# Redesigning a three-helix face against a response regulator

The target is a response regulator from an unclassified *Psychrosphaera*, possibly one domain of a longer protein: MINLLLVDDDQDDIYFFKQAVKKVALPINLSTYRDGKEICDYLAVNKDCENSIVLLDLNMPGIGGLETLRIIRQSLGLVTLPVLIYTTSKNVKDIEESYKIGASSYIKKLDTINEIAAFLKSVVGFWAIYNRAINT

The binder is a 92-residue minibinder, and its starting sequence is the first reference: SLKEEVKKVVDVLAEVLKENEGKSPEEIALKFLKKAKKKKLPPELVIPPGMYAYIHAAMSGKPYTKENIEKLLKKARFILENWYKVIEKALQ

The two are predicted to dock like this:
């Protein structure tokens, strides 16, 4: 079971993601957070993140995605938690700044449920491979 | 040091990619992760470049080629060189 933490204020993006999770029928528990404060409040209390992956939009109201990432890495000290940026921005400065702050990957938002499903399969696939590697 | 461990992770990734050109992303990811574990490299340094390499290859459907390997290694080095600085700041 992978805990997927989607941080995004756009209800259409959330809807598409929920449909893709339902379609792939993989062991994914999807939780959604509307802004950086919500995800940071959650992570401050729930630091057991071993099977968790954060998908973080950069364009959110409030503190925004880059400051959220900074809080996760520096204030909360969650350096092993995978945080994948999932955003519409292709801006080189956003990409570079995200990695400087500690993004695990940078994914441009996908346009279709099938593309999101393929992404979800790749994420689950990597963790399945990782678990096989550490058990041998 | 963390900087030395980063170099080791990049070197292992390069070795596995170059020795397994044309093989599936799944097979390459497994070999990389097994070799990194055998060398006792810290998971926090291994997972980010492994995840980047695997997810992008799996989503594209493209095999690892000589040209793609060099671009991937440049990106992996960039990710890790920023990442160890993030870890150092978190320890302050």

Response regulators are signalling proteins, typically switched by phosphorylation of an aspartate. The site centres on a helix near the target's C-terminal end, where F126, I129 and Y130 offer a greasy surface and R132 adds positive charge. Beside it lie F119 and S122, then P82, W127 and S105, and at the far edge R73, V79, Y99, K100 and I101.

Three binder helices cover this surface. Helix 2 (E26 to K37) lies along I129 to T136. Helix 3 (I47 to M59) crosses the middle, and helix 4 (F78 to V86) reaches the far edge. Structures and changes in binding alike are computed here, not measured. Each variant is compared with the reference, the best design so far.

## P43K

P43 sits at the start of the binder's helix 3, where it only grazes the target's Y130. The mutation swaps a rigid, neutral residue for a long, charged one.

P43K is predicted to render the binder less sticky toward the target, so the reference stays. K43 grazes Y130 just as the proline did. The losses are elsewhere: L33 leaves F126, and K37 loses its hydrogen bond to the backbone of T136. Contacts at position 43 don't explain the result; a disturbed helix start is one possibility.

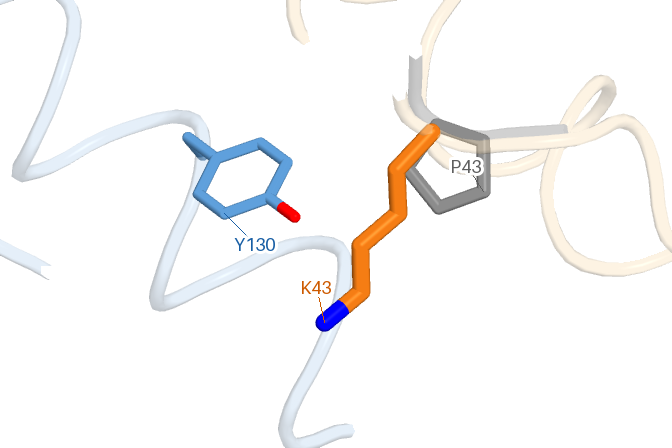
Close-up of P43K near the target's Y130, with the old side chain in gray, the new one in orange and the target residue in blue. Here and below, any dashes link polar atoms that lie close in one sampled model; the text counts only contacts that most of the models share.

## M51Y and M59Y

Both methionines are on helix 3. M51 nestles among the target's P82, F126 and W127, while M59 covers L110 and F119. The two mutations put an aromatic ring at each position.

M51Y with M59Y: probably a much worse binder, by prediction. The reference stays. The model no longer places this variant reliably on the target, so there are no new contacts to read. Bulky, stiff rings may fit poorly where flexible methionines sat, but the pair doesn't show which mutation matters more.

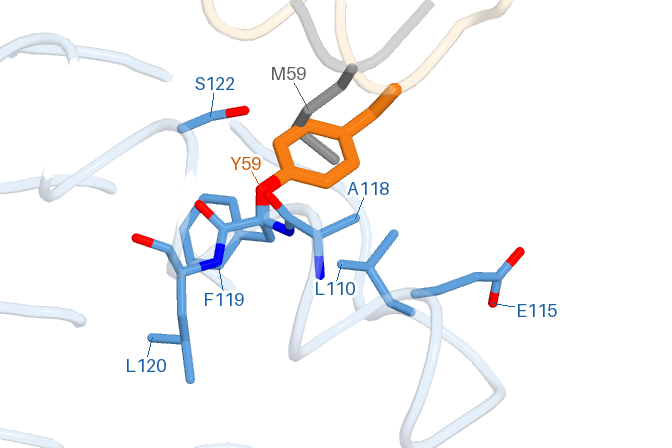
Close-up of M59Y, with the target's L110, A118, F119 and S122 among the residues drawn.

## E26S and L30K

On helix 2, E26 rests against I129 and forms a salt bridge with the target's R132. One turn along, L30 covers I129, R132 and A133. Here the acid becomes a small polar residue and the leucine a positive one.

After E26S and L30K, the binder is predicted to hold on to the target more loosely than the reference does, and the reference stays. S26 and K30 now merely brush I129. K37 gains a hydrogen bond to the backbone of A133, but K34, Y54 and N82 each lose a contact. A likely reason is charge: the variant removes a negative group near R132 and adds a positive one.

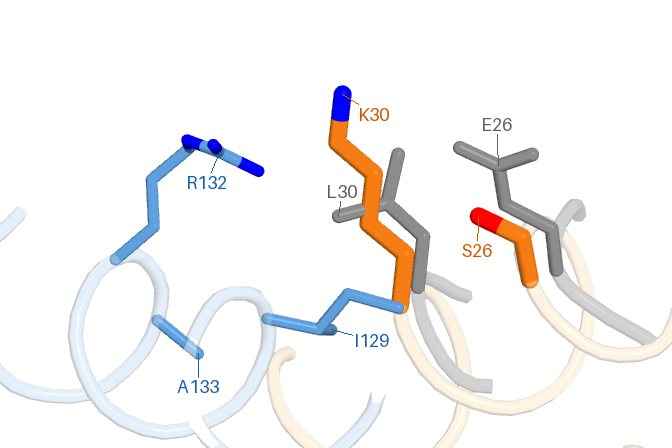
Close-up of L30K and E26S beside the target's I129, R132 and A133.

## M51Q and N82S

M51 again faces P82, F126 and W127. On helix 4, N82 lies against the target's Y99 and K100. The mutations make the first side chain polar and the second shorter.

M51Q with N82S is predicted to render the binder far less sticky toward the target; the reference stays. No trustworthy placement on the target remains. Glutamine's polar end is probably a poor match for a greasy pocket, though the share owed to N82S can't be separated.

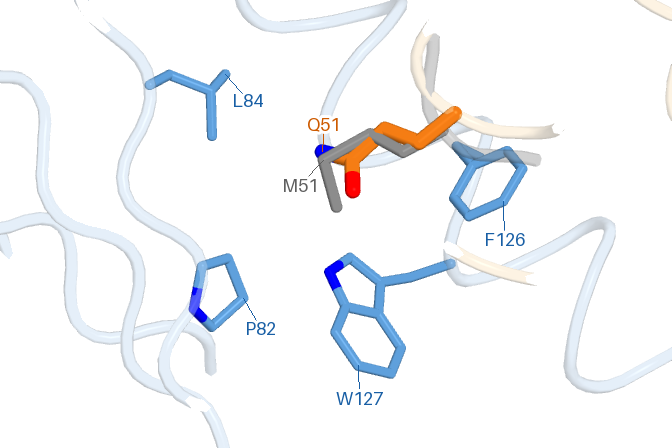
Close-up of M51Q among the target's P82, L84, F126 and W127.

## I47T and I79V

I47, on helix 3, covers the target's F126 and Y130. I79, on helix 4, leans on Y99. Both mutations trim a greasy side chain, and threonine also brings a hydroxyl.

I47T with I79V: probably a much worse binder, by prediction. The reference is kept. The modelled complex loses its dependable arrangement, so individual contacts can't be compared. The shared loss of hydrophobic bulk is a plausible cause.

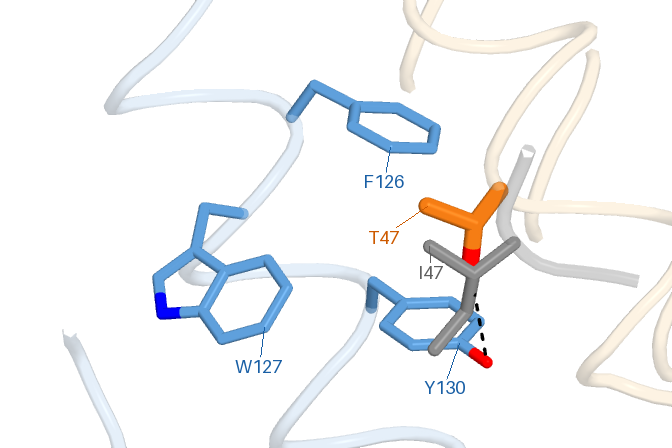
Close-up of I47T near the target's F126, W127 and Y130.

## L30I and I87W

L30 covers I129, R132 and A133, as before. I87, toward the end of helix 4, just grazes the target's V79. One mutation only reshapes a greasy side chain; the other installs a very large one.

After L30I and I87W, the binder is predicted to hold on to the target much more loosely than the reference does, so the reference stands. Again the prediction settles on no clear binding arrangement. The tryptophan may be too bulky for its place, but a contribution from the isoleucine can't be excluded.

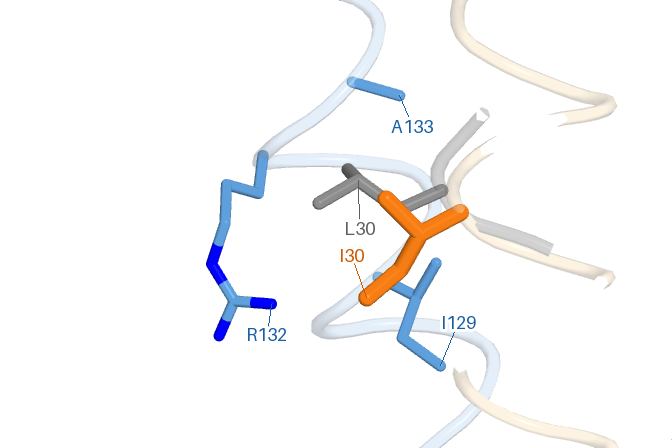
Close-up of L30I beside the target's I129, R132 and A133.

## E26R and N82Q

E26 pairs with the target's R132, and N82 touches Y99 and K100. The first mutation reverses a charge, while the second lengthens a polar side chain without charging it.

E26R with N82Q is predicted to render the binder far less sticky toward the target. The reference doesn't change. The variant has no reliably modelled pose. Arginine facing R132 would put like charges together, a likely part of the problem, although N82Q came with it.

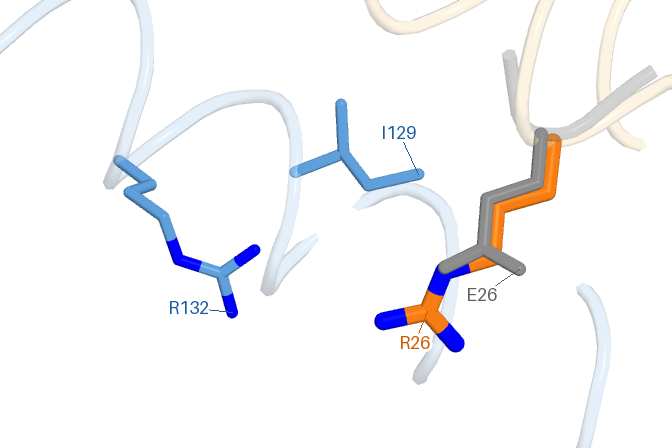
Close-up of E26R near the target's I129 and R132.

## L30Y and Y52H

L30 covers I129, R132 and A133 from helix 2. On helix 3, Y52 only skims the target's Y99 and S105. The mutations add an aromatic ring with a hydroxyl at 30 and a smaller polar ring at 52.

L30Y with Y52H: probably a better binder, by prediction, and it becomes the new reference. Y30 keeps all three neighbours and adds a hydrogen bond to T136, while H52 forms one to S105. K34 gives up A133 for a hydrogen bond to the backbone of T136. Both new side chains seem to combine surface coverage with polar contact, but their effects aren't separated.

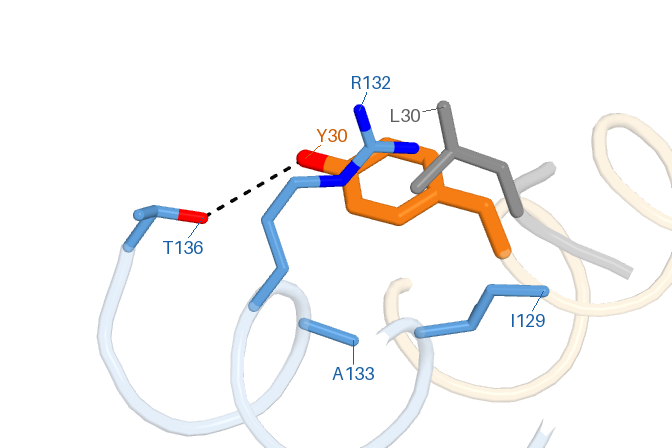
Close-up of L30Y with the target's I129, R132, A133 and T136.

## I28V

I28 is on helix 2 but has no steady contact with the target. The mutation removes one carbon from a greasy side chain.

After I28V, the binder is predicted to hold on to the target about as tightly as the reference does, and the mutation is not carried forward. V28 has no steady target contact either. So small a change away from the interface gives little reason to expect a shift.

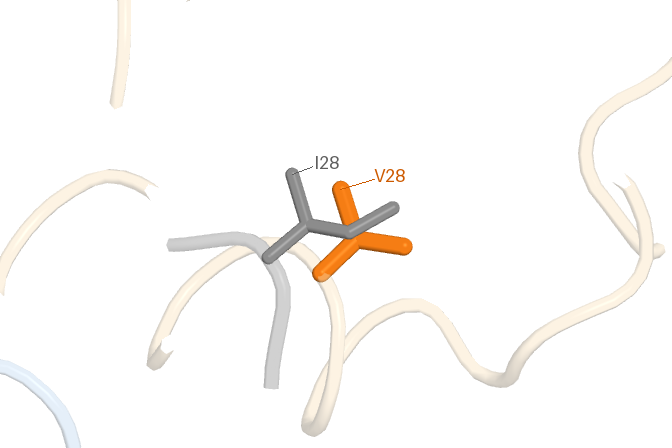
Close-up of I28V, with no target residue near enough to be drawn.

## F78L

F78, early in helix 4, rests against the target's E96 and Y99. Leucine keeps the greasy character but loses the ring.

F78L is predicted to render the binder no more or less sticky toward the target, so the reference stays. L78 has no steady contact with the target, yet the prediction hardly moves. The phenylalanine's contacts at this edge may contribute little.

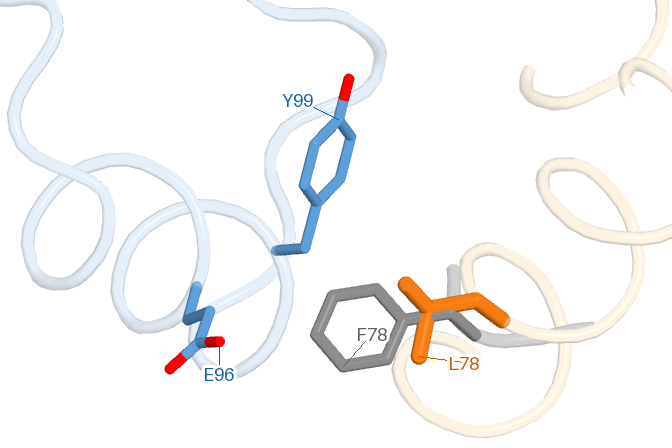
Close-up of F78L near the target's E96 and Y99.

## M51F and H56V

M51 sits among P82, F126 and W127, and H56, also on helix 3, hydrogen-bonds to the target's S105. The variant tries a ring at 51 and a purely greasy side chain at 56.

M51F with H56V: probably a much worse binder, by prediction. The reference is retained. F51 reaches L84 and F126 but gives up P82 and W127. V56 has no steady contact, and its side chain can't form a hydrogen bond. Either loss could matter.

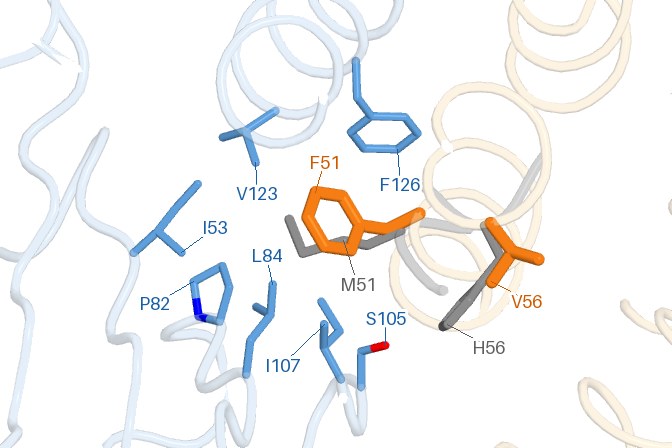
Close-up of M51F and H56V, with the target's P82, L84, S105 and F126 among the residues drawn.

## E26D and A29L

In the current reference, E26 and A29 both rest against I129. The first mutation shortens an acid while keeping its charge; the second enlarges a small greasy residue.

After E26D and A29L, the binder is predicted to hold on to the target more tightly than the reference does, and this variant becomes the new reference. D26 stays on I129, while L29 covers both F126 and I129. L33 and K34 now meet A133, and K89 meets Q74. In exchange, Y30 loses its hydrogen bond to T136, L33 leaves F126 and I55 leaves S122. Leucine's extra greasy surface is a likely help, though E26D was changed alongside it.

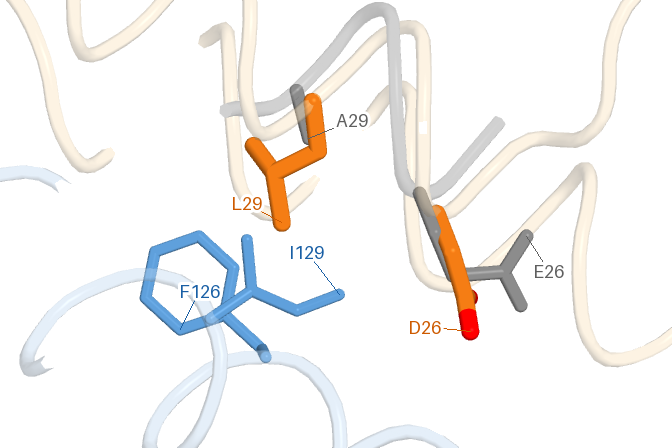
Close-up of A29L and E26D against the target's F126 and I129.

## M51E and H56I

M51 now touches I53 as well as P82, F126 and W127, and H56 still hydrogen-bonds to S105. The mutations bring a negative charge to 51 and a greasy side chain to 56.

M51E with H56I is predicted to render the binder far less sticky toward the target, leaving the reference in place. E51 only brushes S104, and I56 has no steady contact. A charged group is a poor match for greasy surroundings, but the lost histidine may also count.

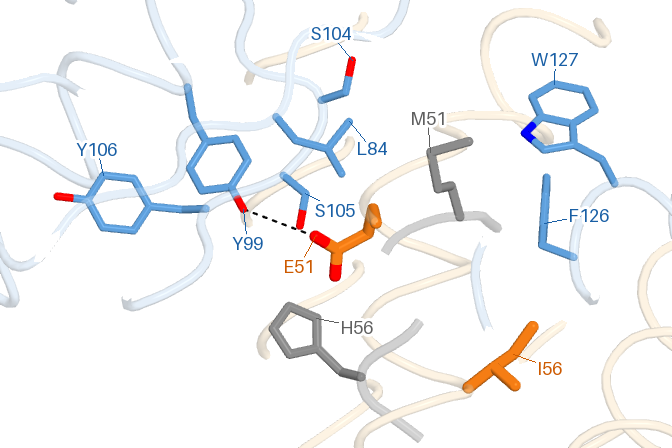
Close-up of M51E and H56I, with the target's S104, S105, F126 and W127 among the residues drawn.

## W83A

W83, on helix 4, spreads over the target's R73, V79 and G102. Alanine removes nearly all of that side chain.

W83A: probably a better binder, by prediction, and the new reference. A83 has no steady target contact. Nearby, E44 now meets V79, and the backbone of V86 hydrogen-bonds to Q74. Removing the bulky ring may let its neighbours settle closer.

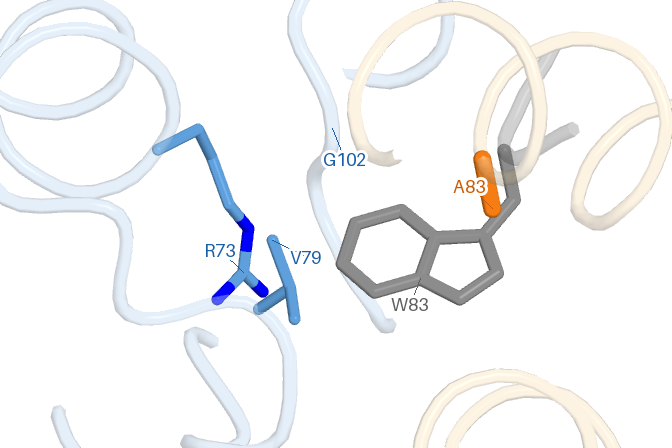
Close-up of W83A at the target's R73, V79 and G102.

## P48L

P48, on helix 3, rests against the target's S104. Leucine is more flexible and greasier.

After P48L, the binder is predicted to hold on to the target more loosely than the reference does, and the reference stays. L48 still meets S104, but E44 leaves V79, K89 leaves Q74, and V86 loses its backbone hydrogen bond to Q74. The contact at 48 itself doesn't explain the result.

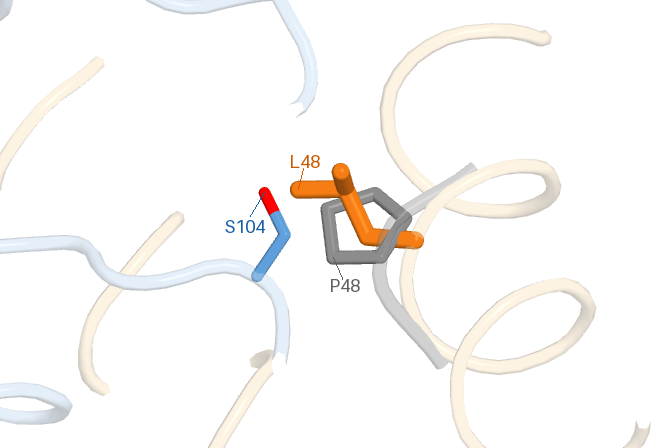
Close-up of P48L beside the target's S104.

## N82Y

N82 touches Y99 and K100 from helix 4. Tyrosine offers a much larger, aromatic surface.

N82Y is predicted to render the binder no more or less sticky toward the target, and the reference is kept. Y82 lies against the same two residues, so the added size appears to be tolerated without bringing a new partner.

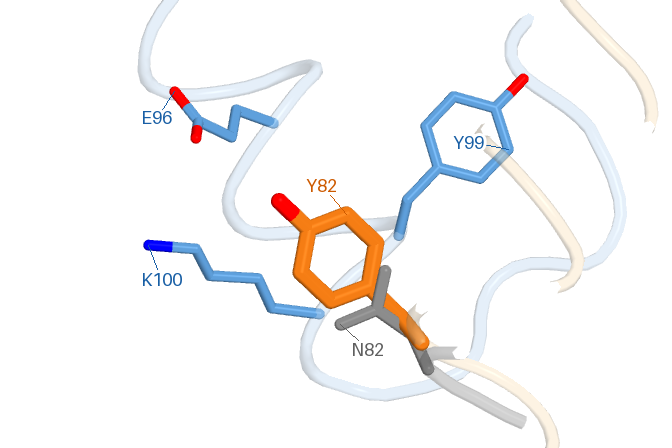
Close-up of N82Y with the target's E96, Y99 and K100.

## Y30L and P42L

Y30 covers I129, R132 and A133. P42 lies in the loop before helix 3 and has no steady target contact. Both become leucine, which at position 30 restores the starting residue.

Y30L with P42L: probably a much worse binder, by prediction. The reference remains. The model finds no dependable placement. Since the starting design was placed well with L30, the loop mutation may share the blame, but the pair can't settle it.

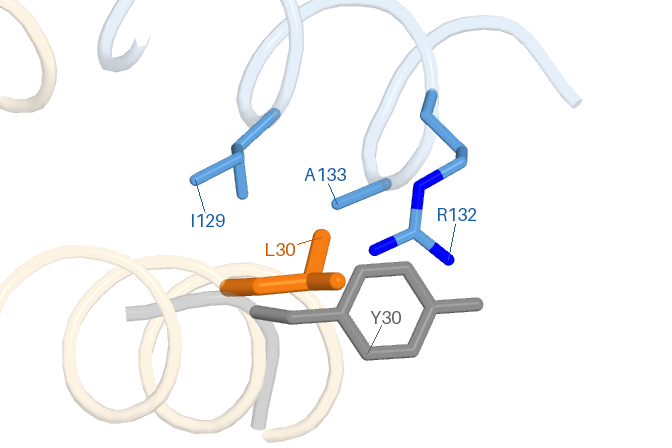
Close-up of Y30L, laid onto the earlier design's pose, near the target's I129, R132 and A133.

## N82Y and V86E

N82 touches Y99 and K100. V86 covers R73 and I101, and its backbone hydrogen-bonds to Q74. The variant combines the larger ring at 82 with an acid at 86.

After N82Y and V86E, the binder is predicted to hold on to the target more loosely than the reference does, and the reference stays. Y82 shifts onto R73, K100, I101 and G102, with a hydrogen bond to the backbone of I101. E86 meets Q74 and V79 instead of V86's partners, while E44 and K89 lose theirs. As N82Y alone was neutral, suspicion falls on V86E, or on the combination; a charge replacing a greasy side chain beside I101 may be the cost.

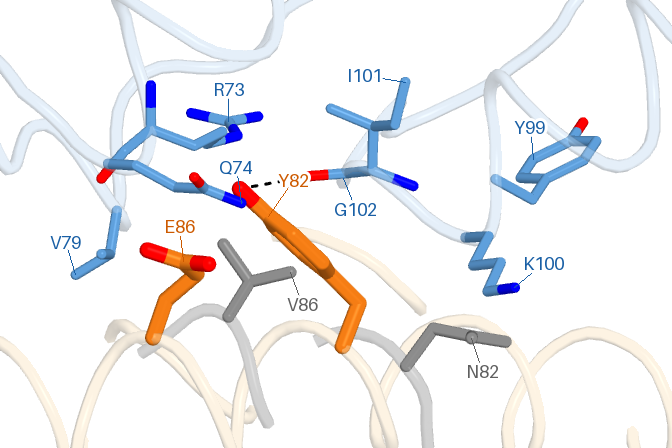
Close-up of V86E and N82Y, with the target's R73, Q74, K100 and I101 among the residues drawn.

## P43K and P48L

P43 skims T80 and Y130, while P48 rests against S104. Both prolines of helix 3 are replaced together.

P43K with P48L is predicted to render the binder less sticky toward the target, so the reference is unchanged. K43 grazes T80, Y130 and I134, and L48 brushes several residues without settling on any. E44 leaves V79, H52 no longer rests against S105, and V86 loses its backbone hydrogen bond. Losing the rigid prolines may loosen this helix's fit.

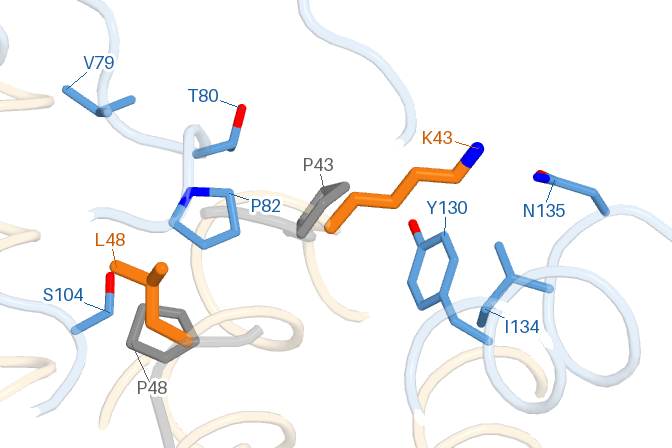
Close-up of P48L and P43K, with the target's T80, S104, Y130 and I134 among the residues drawn.

## The final design

The best design overall is the W83A variant, which also carries E26D, A29L, L30Y and Y52H. It is predicted to bind far better than the start: SLKEEVKKVVDVLAEVLKENEGKSPDEILYKFLKKAKKKKLPPELVIPPGMHAYIHAAMSGKPYTKENIEKLLKKARFILENAYKVIEKALQ

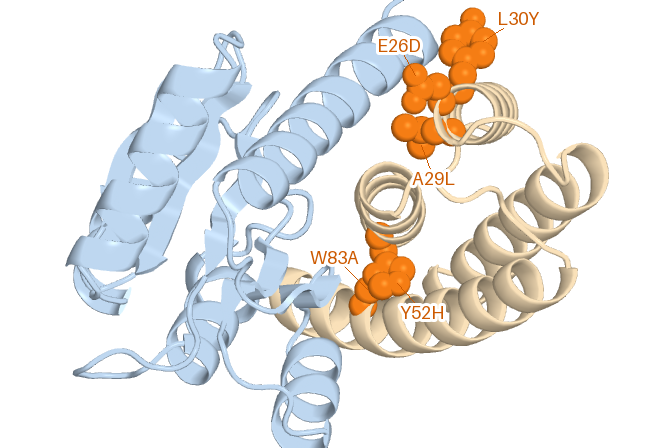
The whole final complex, with the target in pale blue, the binder in pale orange and the side chains that differ from the start as orange spheres.

## What this target wants from a binder

The predictions favor a greasy core facing F126, I129 and Y130. Position 51 looks the most demanding: methionine is favored, and every variant with tyrosine, phenylalanine, glutamine or glutamate there fared far worse, though always with a second mutation. Isoleucine at 47 and 79 also seems worth keeping, on the evidence of one paired variant. Leucine at 29 adds useful coverage in the model.

Near R132, an acid at 26 is the safer choice, since the serine and arginine variants both lost ground, again in pairs. Tyrosine at 30 is favored over leucine, isoleucine or lysine, but never in isolation. Histidines at 52 and 56 suit S105 because they can hydrogen-bond; replacing H56 with greasy residues coincided with large losses, each time alongside a mutation at 51.

At the far edge, size and charge need care. Alanine at 83 is favored over tryptophan, and a greasy valine at 86 looks better than glutamate. Position 82 accepts asparagine or tyrosine, while 28 and 78 tolerate modest trimming. Finally, the predictions favor keeping the prolines at 43 and 48, even though their own contacts are slight: a residue can matter without touching much of the target.